The binder covers a surface of a DUF6471 domain-containing protein from Comamonadaceae that consists of an exposed strand edge and, beside it, a largely hydrophobic patch spanning two helices.

Target sequence: MRTRDSDFYAKHAKALVKDIREQKEVSYKELARKLEPENAHDGDVDVQMLINRVNKGKFSFAFALELLAALGVKSIDIPVPPQKRPKP

Starting minibinder, 90 residues: SPPIERFRRGGEERYRVDLAGIDPEAAQRALAEAFRPGASRAERRRQLRAGFPLMSDEAIDILLDSADAGRTLTYEEFAAQVHRRAEAQQ

Modelled complex:
Amino acid sequence: MRTRDSDFYAKHAKALVKDIREQKEVSYKELARKLEPENAHDGDVDVQMLINRVNKGKFSFAFALELLAALGVKSIDIPVPPQKRPKP
Amino acid sequence: SPPIERFRRGGEERYRVDLAGIDPEAAQRALAEAFRPGASRAERRRQLRAGFPLMSDEAIDILLDSADAGRTLTYEEFAAQVHRRAEAQQ
Repeated sequence: MRTRDSDFYAKHAKALVKDIREQKEVSYKELARKLEPENAHDGDVDVQMLINRVNKGKFSFAFALELLAALGVKSIDIPVPPQKRPKP
Repeated sequence: SPPIERFRRGGEERYRVDLAGIDPEAAQRALAEAFRPGASRAERRRQLRAGFPLMSDEAIDILLDSADAGRTLTYEEFAAQVHRRAEAQQ
């Protein structure tokens, strides 16, 4: 898996969660609590692992859907890589 | 469900994808049911529709195709597939 488009979309994935979380004013701790299994303890929430996972931008789409649902997001804007122009 | 919309913002093209879940718990339940071992493609589609009623057929198909191949779809792969399919539409 070696494509430059993969790097482009990974950067988008990182920005997606970061930008929406900031816009909604939701801390990573609050987000981690919203994602917890129903039997998890508040003190056992691994906020740093969530931060690291989001910052790498390589999370699953299913996980992205859970994040977006927890943040109340109804749509996303997916960027298109710049197309290369023909050169003389 | 509405199609994926292409638009331009700040000189860059983007695709808007509706991913709205009914609510977080319903969305989580639908994902868990859709991707449990042994679920058929038809059952996965039904569960995703129930949990994400506004998600486009194209977005659902990307998820279903990955699951049929036995692969966990990353977000970056999903985004790339949206672009690839939109190019095929012209």

Binder residues 13 to 20 form backbone hydrogen bonds with target K74, I76, I78 and V80. The binder's first helix lies against target A62, L65 and E66, and its last against target Y9, H12, F61 and I78. All structures and binding outcomes here come from computational prediction, not from measurement. Each mutant carries swaps in the binder and is compared with the template, the best design up to that point.

The first mutant is A20E+F52L+L73I. A20 and L73 contact target K74 and F61, respectively, through packing and backbone hydrogen bonds, while F52 rests on target L65. The modelled interaction gets much stronger, and this mutant becomes the template. Both backbone bonds persist, although all three positions pack less. The gain may come from adjustments nearby: binder Q28 now bonds to the backbone of target A62, and binder L31 reaches target F61.

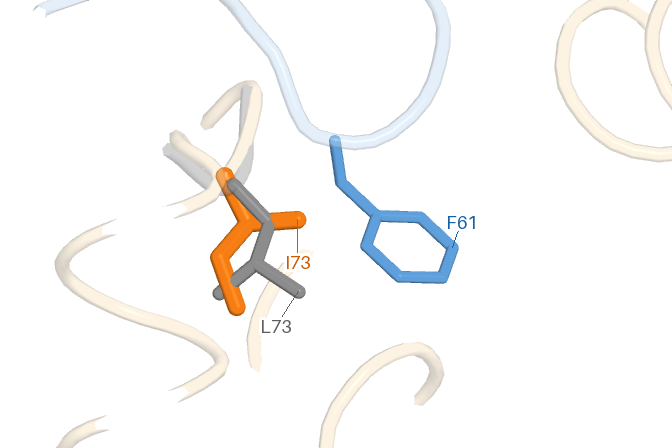
L73I is shown beside target F61, with the old side chain in gray, the new one in orange and the target in blue. Only one of the repeated predictions is pictured each time, with dashes for its possible hydrogen bonds; the description keeps to bonds found in a majority of the models.

In L63W+E76P, the original leucine touches target F61, and the glutamate lies against target Y9 and A10 and forms a salt bridge with target K58. The modelled interaction is far weaker. W63 extends to target A62 and L65, but P76 loses the salt bridge. That loss, crowding by tryptophan or helix distortion by proline could be responsible.

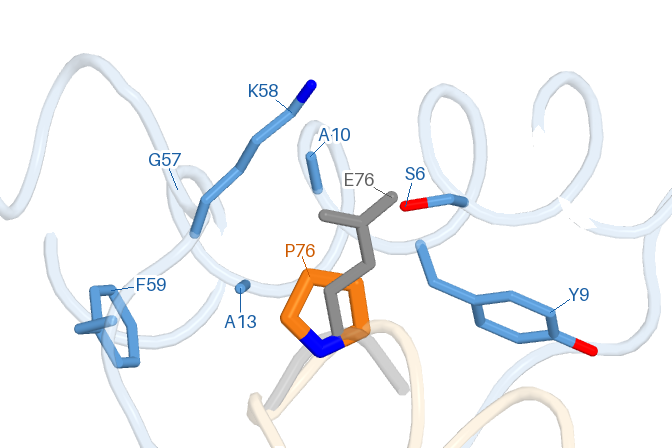
E76P is shown with target S6, Y9, A10 and K58.

F7Y+R16D alters two strand residues that meet target D77, F7 by packing and R16 by a salt bridge. The modelled interaction weakens. Y7 gains a hydrogen bond to target D77, but D16 places a negative charge beside that carboxylate, probably turning attraction into repulsion.

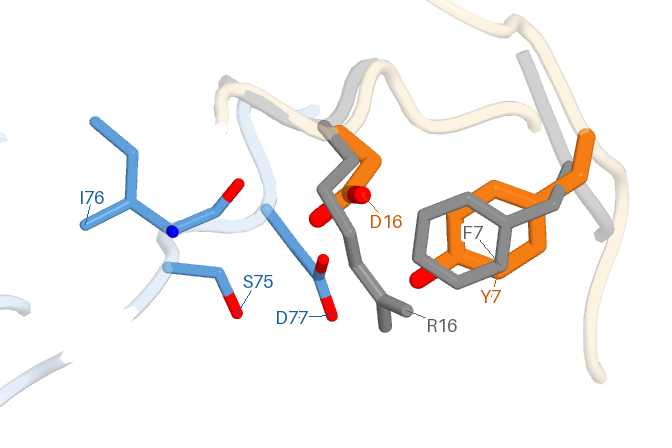
F7Y+R16D is shown along target S75, I76 and D77.

Y75D+H83Q changes the last helix. Y75 hydrogen-bonds to target H12 and nestles among target A13, L16, F59 and F61, while H83 bonds to target Y9. A much weaker modelled interaction results, and the binder cannot be placed reliably. Aspartate is probably a poor fit for the mostly nonpolar tyrosine pocket.

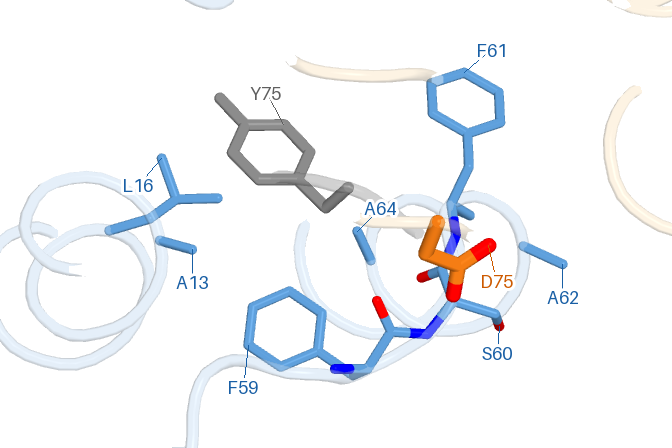
Y75D is overlaid on the template's pose near target A13, L16, F59 and F61.

E13Q+F78M+A79K replaces residues that touch target V80 (E13), target F61 (F78), and target Y9 and I78 (A79). The modelled interaction weakens sharply, leaving no dependable picture of the contacts. Lysine may be too large for the alanine's space, though the other swaps could contribute.

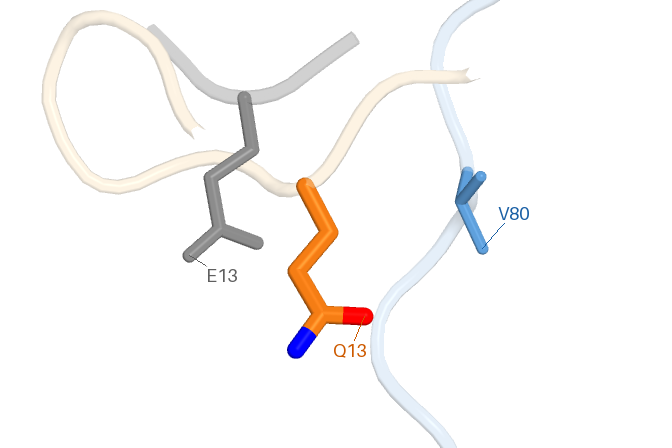
E13Q is shown next to target V80.

V17T+L19Y concerns the end of the paired strand, where V17 touches target I78 and L19 sits against target L65, L68 and I76. Here the modelled interaction gets weaker. The backbone pairing survives and Y19 adds a hydrogen bond to the backbone of target V73, but T17 no longer packs against target I78. The added bond may not repay the lost hydrophobic contact.

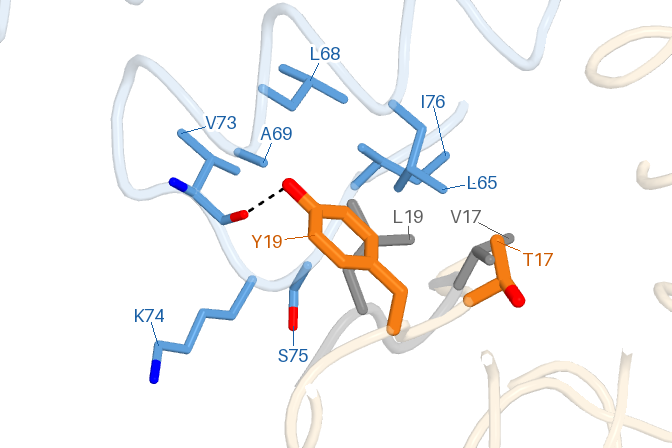
V17T+L19Y is shown with target L65, L68, V73 and I76.

In R16N+P24E+L31T, R16 starts out paired with target D77, P24 against target A69, and L31 against target F61 and A62. The modelled interaction loses strength. N16 makes a neutral hydrogen bond to target D77, E24 adds contact with target A70, and T31 falls short of target F61. Losing the salt bridge and the leucine's reach is a plausible cause.

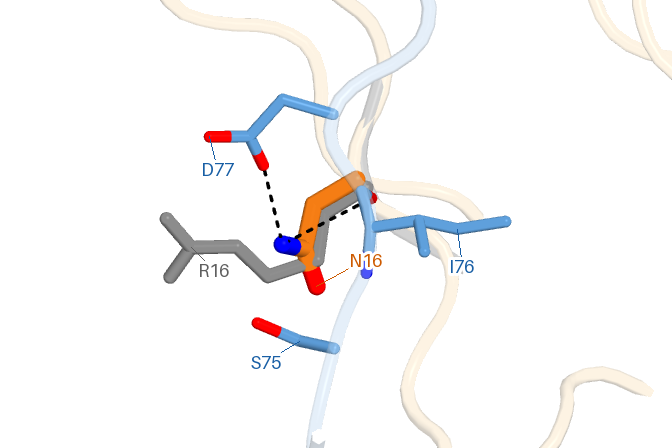
R16N is shown facing target S75, I76 and D77.

R9M+T74F+A79R involves a salt bridge from R9 to target D77, contact between T74 and target K58, and the fit of A79 against target Y9 and I78. The modelled interaction becomes far weaker, and the binder's position is uncertain. As with lysine, a long charged side chain at binder position 79 may not fit, although the removed salt bridge could also matter.

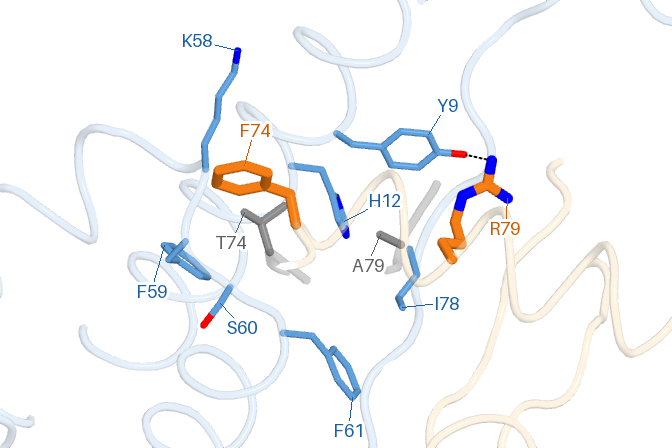
T74F+A79R is shown among target Y9, K58, F61 and I78.

In D18Q+Q47A+A80E, D18 grazes target K74 and S75, Q47 has no lasting contact, and A80 touches target Y9. The modelled interaction is essentially unchanged, and the template is kept. Q18 and A47 remain peripheral. E80 still touches target Y9 and approaches the negative target D5, a mismatch perhaps tolerated at the interface rim.

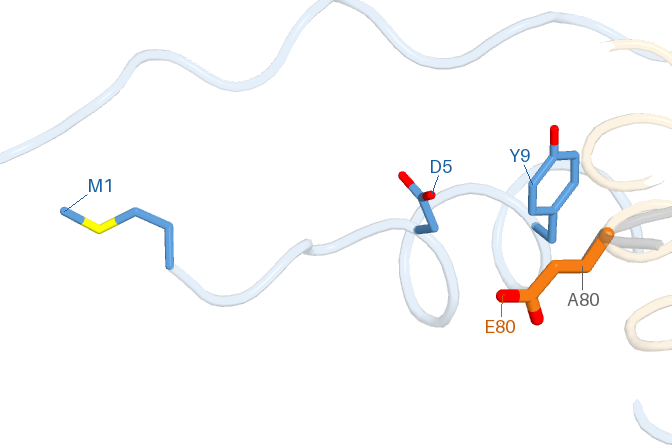
A80E is shown with target M1, D5 and Y9.

R14Q+Y15W falls in the paired strand, where R14 lies along target D77 and P79 and Y15 covers target V80. The result is a weaker modelled interaction. W15 keeps both that contact and the backbone bond to target I78, whereas Q14 only brushes the target, so the loss of arginine's packing may be the cause.

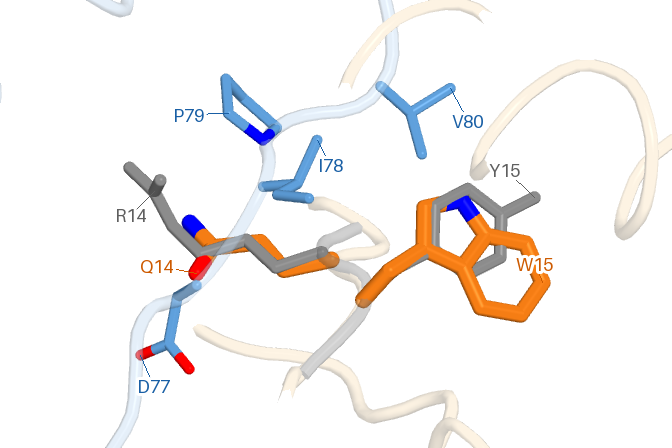
R14Q+Y15W is shown along target D77, I78, P79 and V80.

Y75Q+A79T swaps the tyrosine bonded to target H12 and the alanine facing target Y9 and I78. The modelled interaction is greatly weakened, with no trustworthy arrangement of the complex. Glutamine probably cannot fill the aromatic ring's pocket, and branched threonine may crowd its neighbors.

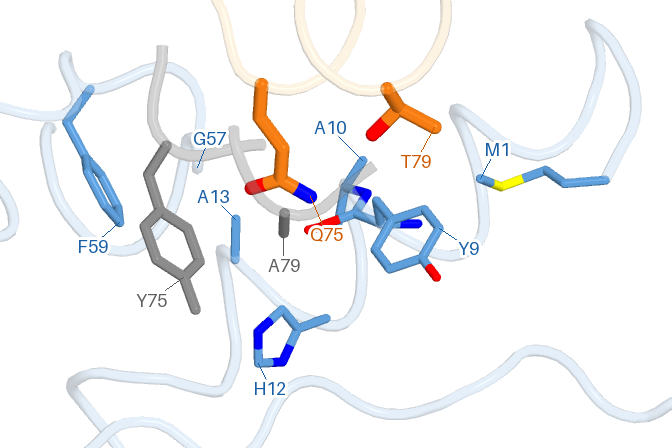
Y75Q+A79T is overlaid on the template's pose near target Y9, H12, A13 and F59.

In V17Q+M55H, the valine contacts target I78 and the methionine target F61. The modelled interaction gets much weaker, and new contacts cannot be assigned. Both swaps bring polar groups to hydrophobic surfaces, a likely penalty that agrees with the mutant containing V17T.

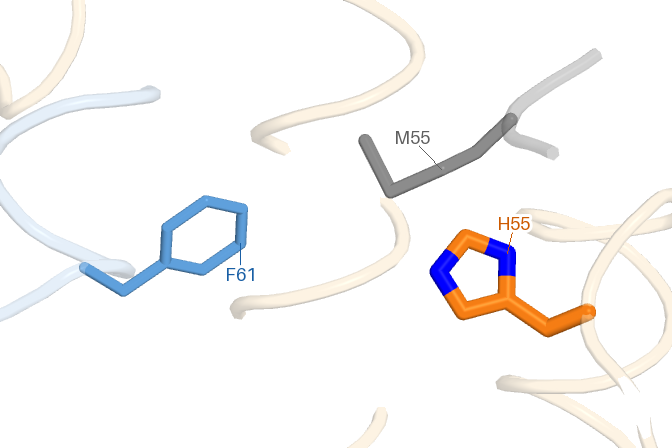
M55H is overlaid on the template's pose beside target F61.

Y75F+F78M+V82F changes residues that meet target H12, F61 and I78, respectively. Strength falls steeply in the modelled interaction, and the binder has no well-defined placement. Hydrophobic character alone seems insufficient: F75 lacks the hydroxyl for bonding to target H12, M78 lacks a ring, and F82 adds bulk. Their effects cannot be separated.

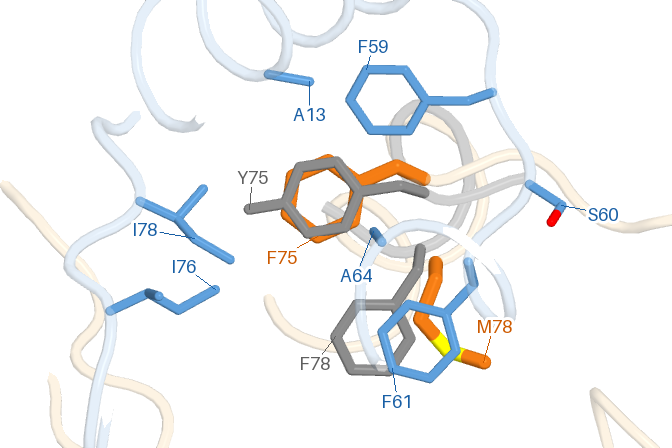
Y75F+F78M is shown with target A13, F59, F61 and I78.

A79Y+R84K replaces the alanine against target Y9 and I78 and an arginine that only skims target M1. The modelled interaction is much weaker, with the docking unresolved. Every mutant that enlarges A79 fares this way, which suggests a tight space, although none changes it alone.

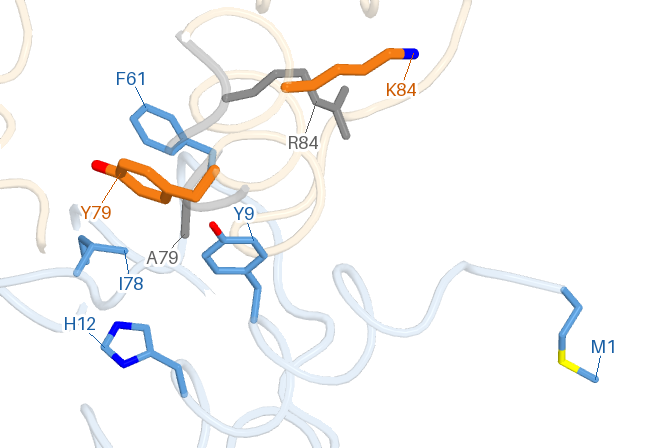
A79Y+R84K is shown near target M1, Y9 and I78.

In R16H+I73P+H83E, R16 pairs with target D77, I73 bonds through its backbone to target F61, and H83 touches target Y9, V80 and P81. These swaps weaken the modelled interaction. P73 retains the backbone bond, but H16 offers a hydrogen bond in place of the salt bridge, and E83 hardly reaches target Y9. Either loss could explain the result.

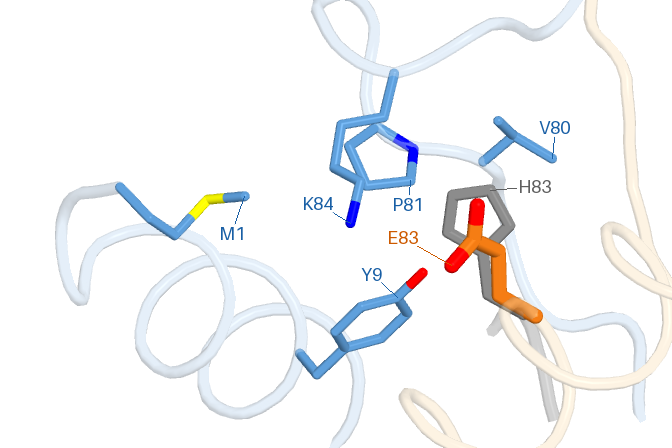
H83E is shown with target Y9, V80, P81 and K84.

Y15L+Y75H exchanges two tyrosines, one over target V80 and the other in the pocket beside target H12. The modelled interaction comes out far weaker, and its geometry is uncertain. Histidine is smaller and more polar than tyrosine and probably fills the pocket poorly, though Y15L may share the cost.

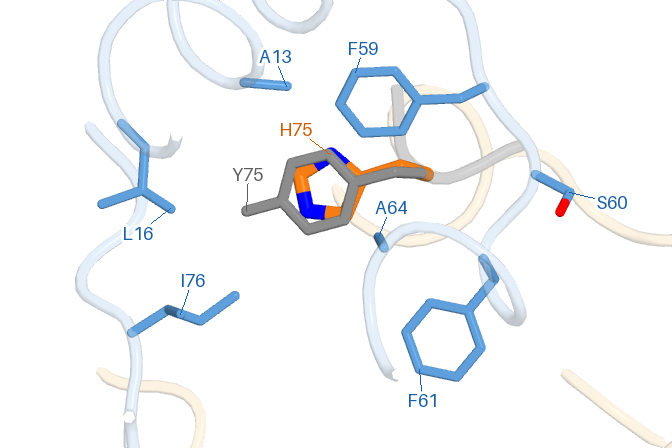
Y75H is shown among target A13, L16, F59 and F61.

F7V+E20R+Q28L alters the contact of F7 with target D77, a glutamate backbone-bonded to target K74, and the hydrogen bond from Q28 to target A62. The modelled interaction holds about level, so the template stays. V7 scarcely meets target D77, R20 keeps its backbone bond and packs against target K74, and L28 shifts to target E66. These side chains appear replaceable, unless gains and losses cancel.

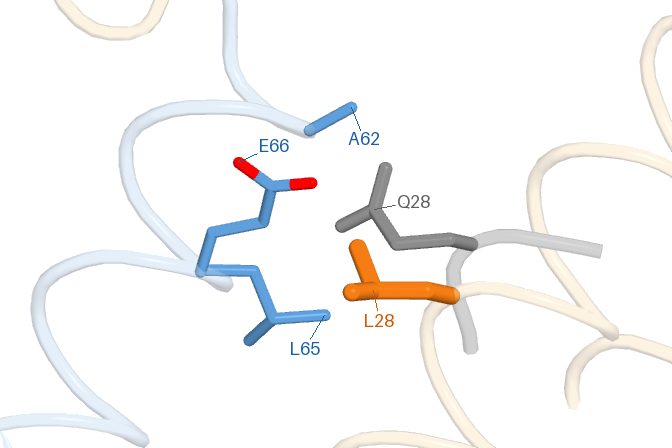
Q28L is shown beside target A62, L65 and E66.

M55R+L63I+F78L changes three residues that all touch target F61. The modelled interaction weakens greatly. I63 and L78 still reach the ring, but R55 makes no consistent contact with the target. The likely explanation is that target F61 needs a closely fitted hydrophobic enclosure.

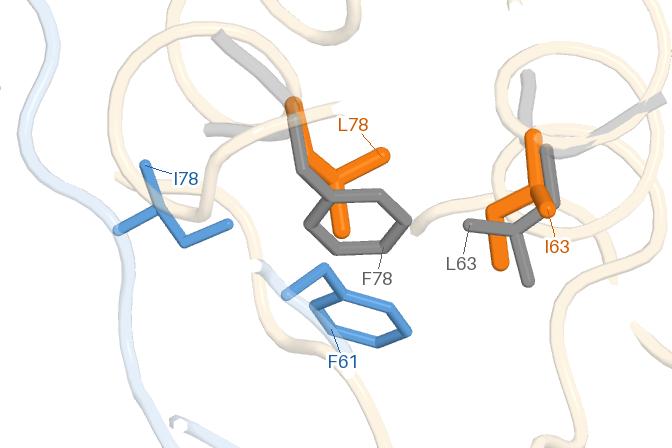
L63I+F78L is shown with target F61 and I78.

In A27Q+A80R, A27 has no regular contact with the target, and A80 rests on target Y9. The modelled interaction gets stronger, making this mutant the template. Q27 reaches target L65, and R80 stays against target Y9. Binder L19 and L31 gain contacts with target F61 and L65, respectively, and binder E20 forms a salt bridge with target K74. Fuller coverage of the hydrophobic patch may help, as may a positive charge near target D5, but neither swap is tested alone.

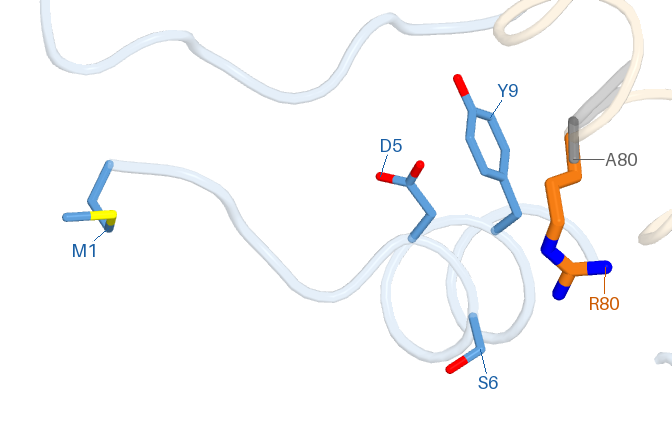
A80R is shown with target M1, D5, S6 and Y9.

The best design overall carries A20E+A27Q+F52L+L73I+A80R, and its modelled interaction is much stronger than that of the starting design.

Its sequence is: SPPIERFRRGGEERYRVDLEGIDPEAQQRALAEAFRPGASRAERRRQLRAGLPLMSDEAIDILLDSADAGRTITYEEFARQVHRRAEAQQ

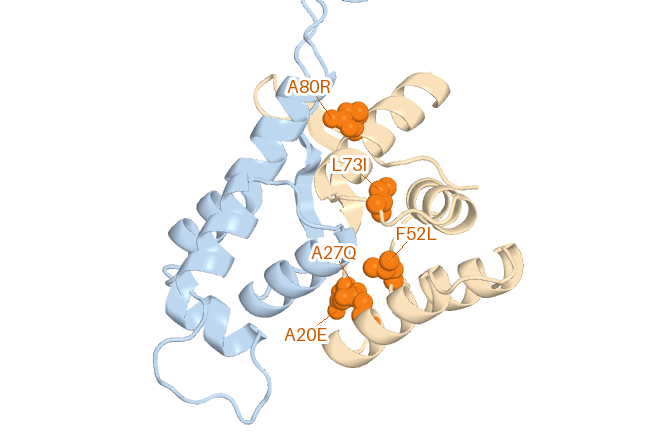
The final complex is shown with the target in pale blue, the binder in pale orange and side chains that differ from the start as orange spheres.

The predictions favor a binder that pairs its backbone with target K74 to V80 and closely encloses target F61. Along the paired strand, they favor arginine at binder position 16 opposite target D77, a long side chain such as arginine at 14, and aliphatic residues at 17 and 19. On the binder's last helix, they favor tyrosine at 75 for the pocket by target H12, phenylalanine at 78 against target F61, alanine at 79 between target Y9 and I78, and histidine at 83 against target Y9. Binder L31 and L63 complete the cover of target F61.

Binder positions 20, 27 and 80 accept longer polar side chains, with glutamate, glutamine and arginine meeting target K74, L65 and Y9 in the best design. Because swaps always come in groups, these single-position preferences remain inferences. With that caution, the predictions argue against replacing binder Y75 or F78, enlarging binder A79, giving up the salt bridge from binder R16, or putting polar residues in place of the hydrophobic ones that face target F61 and I78.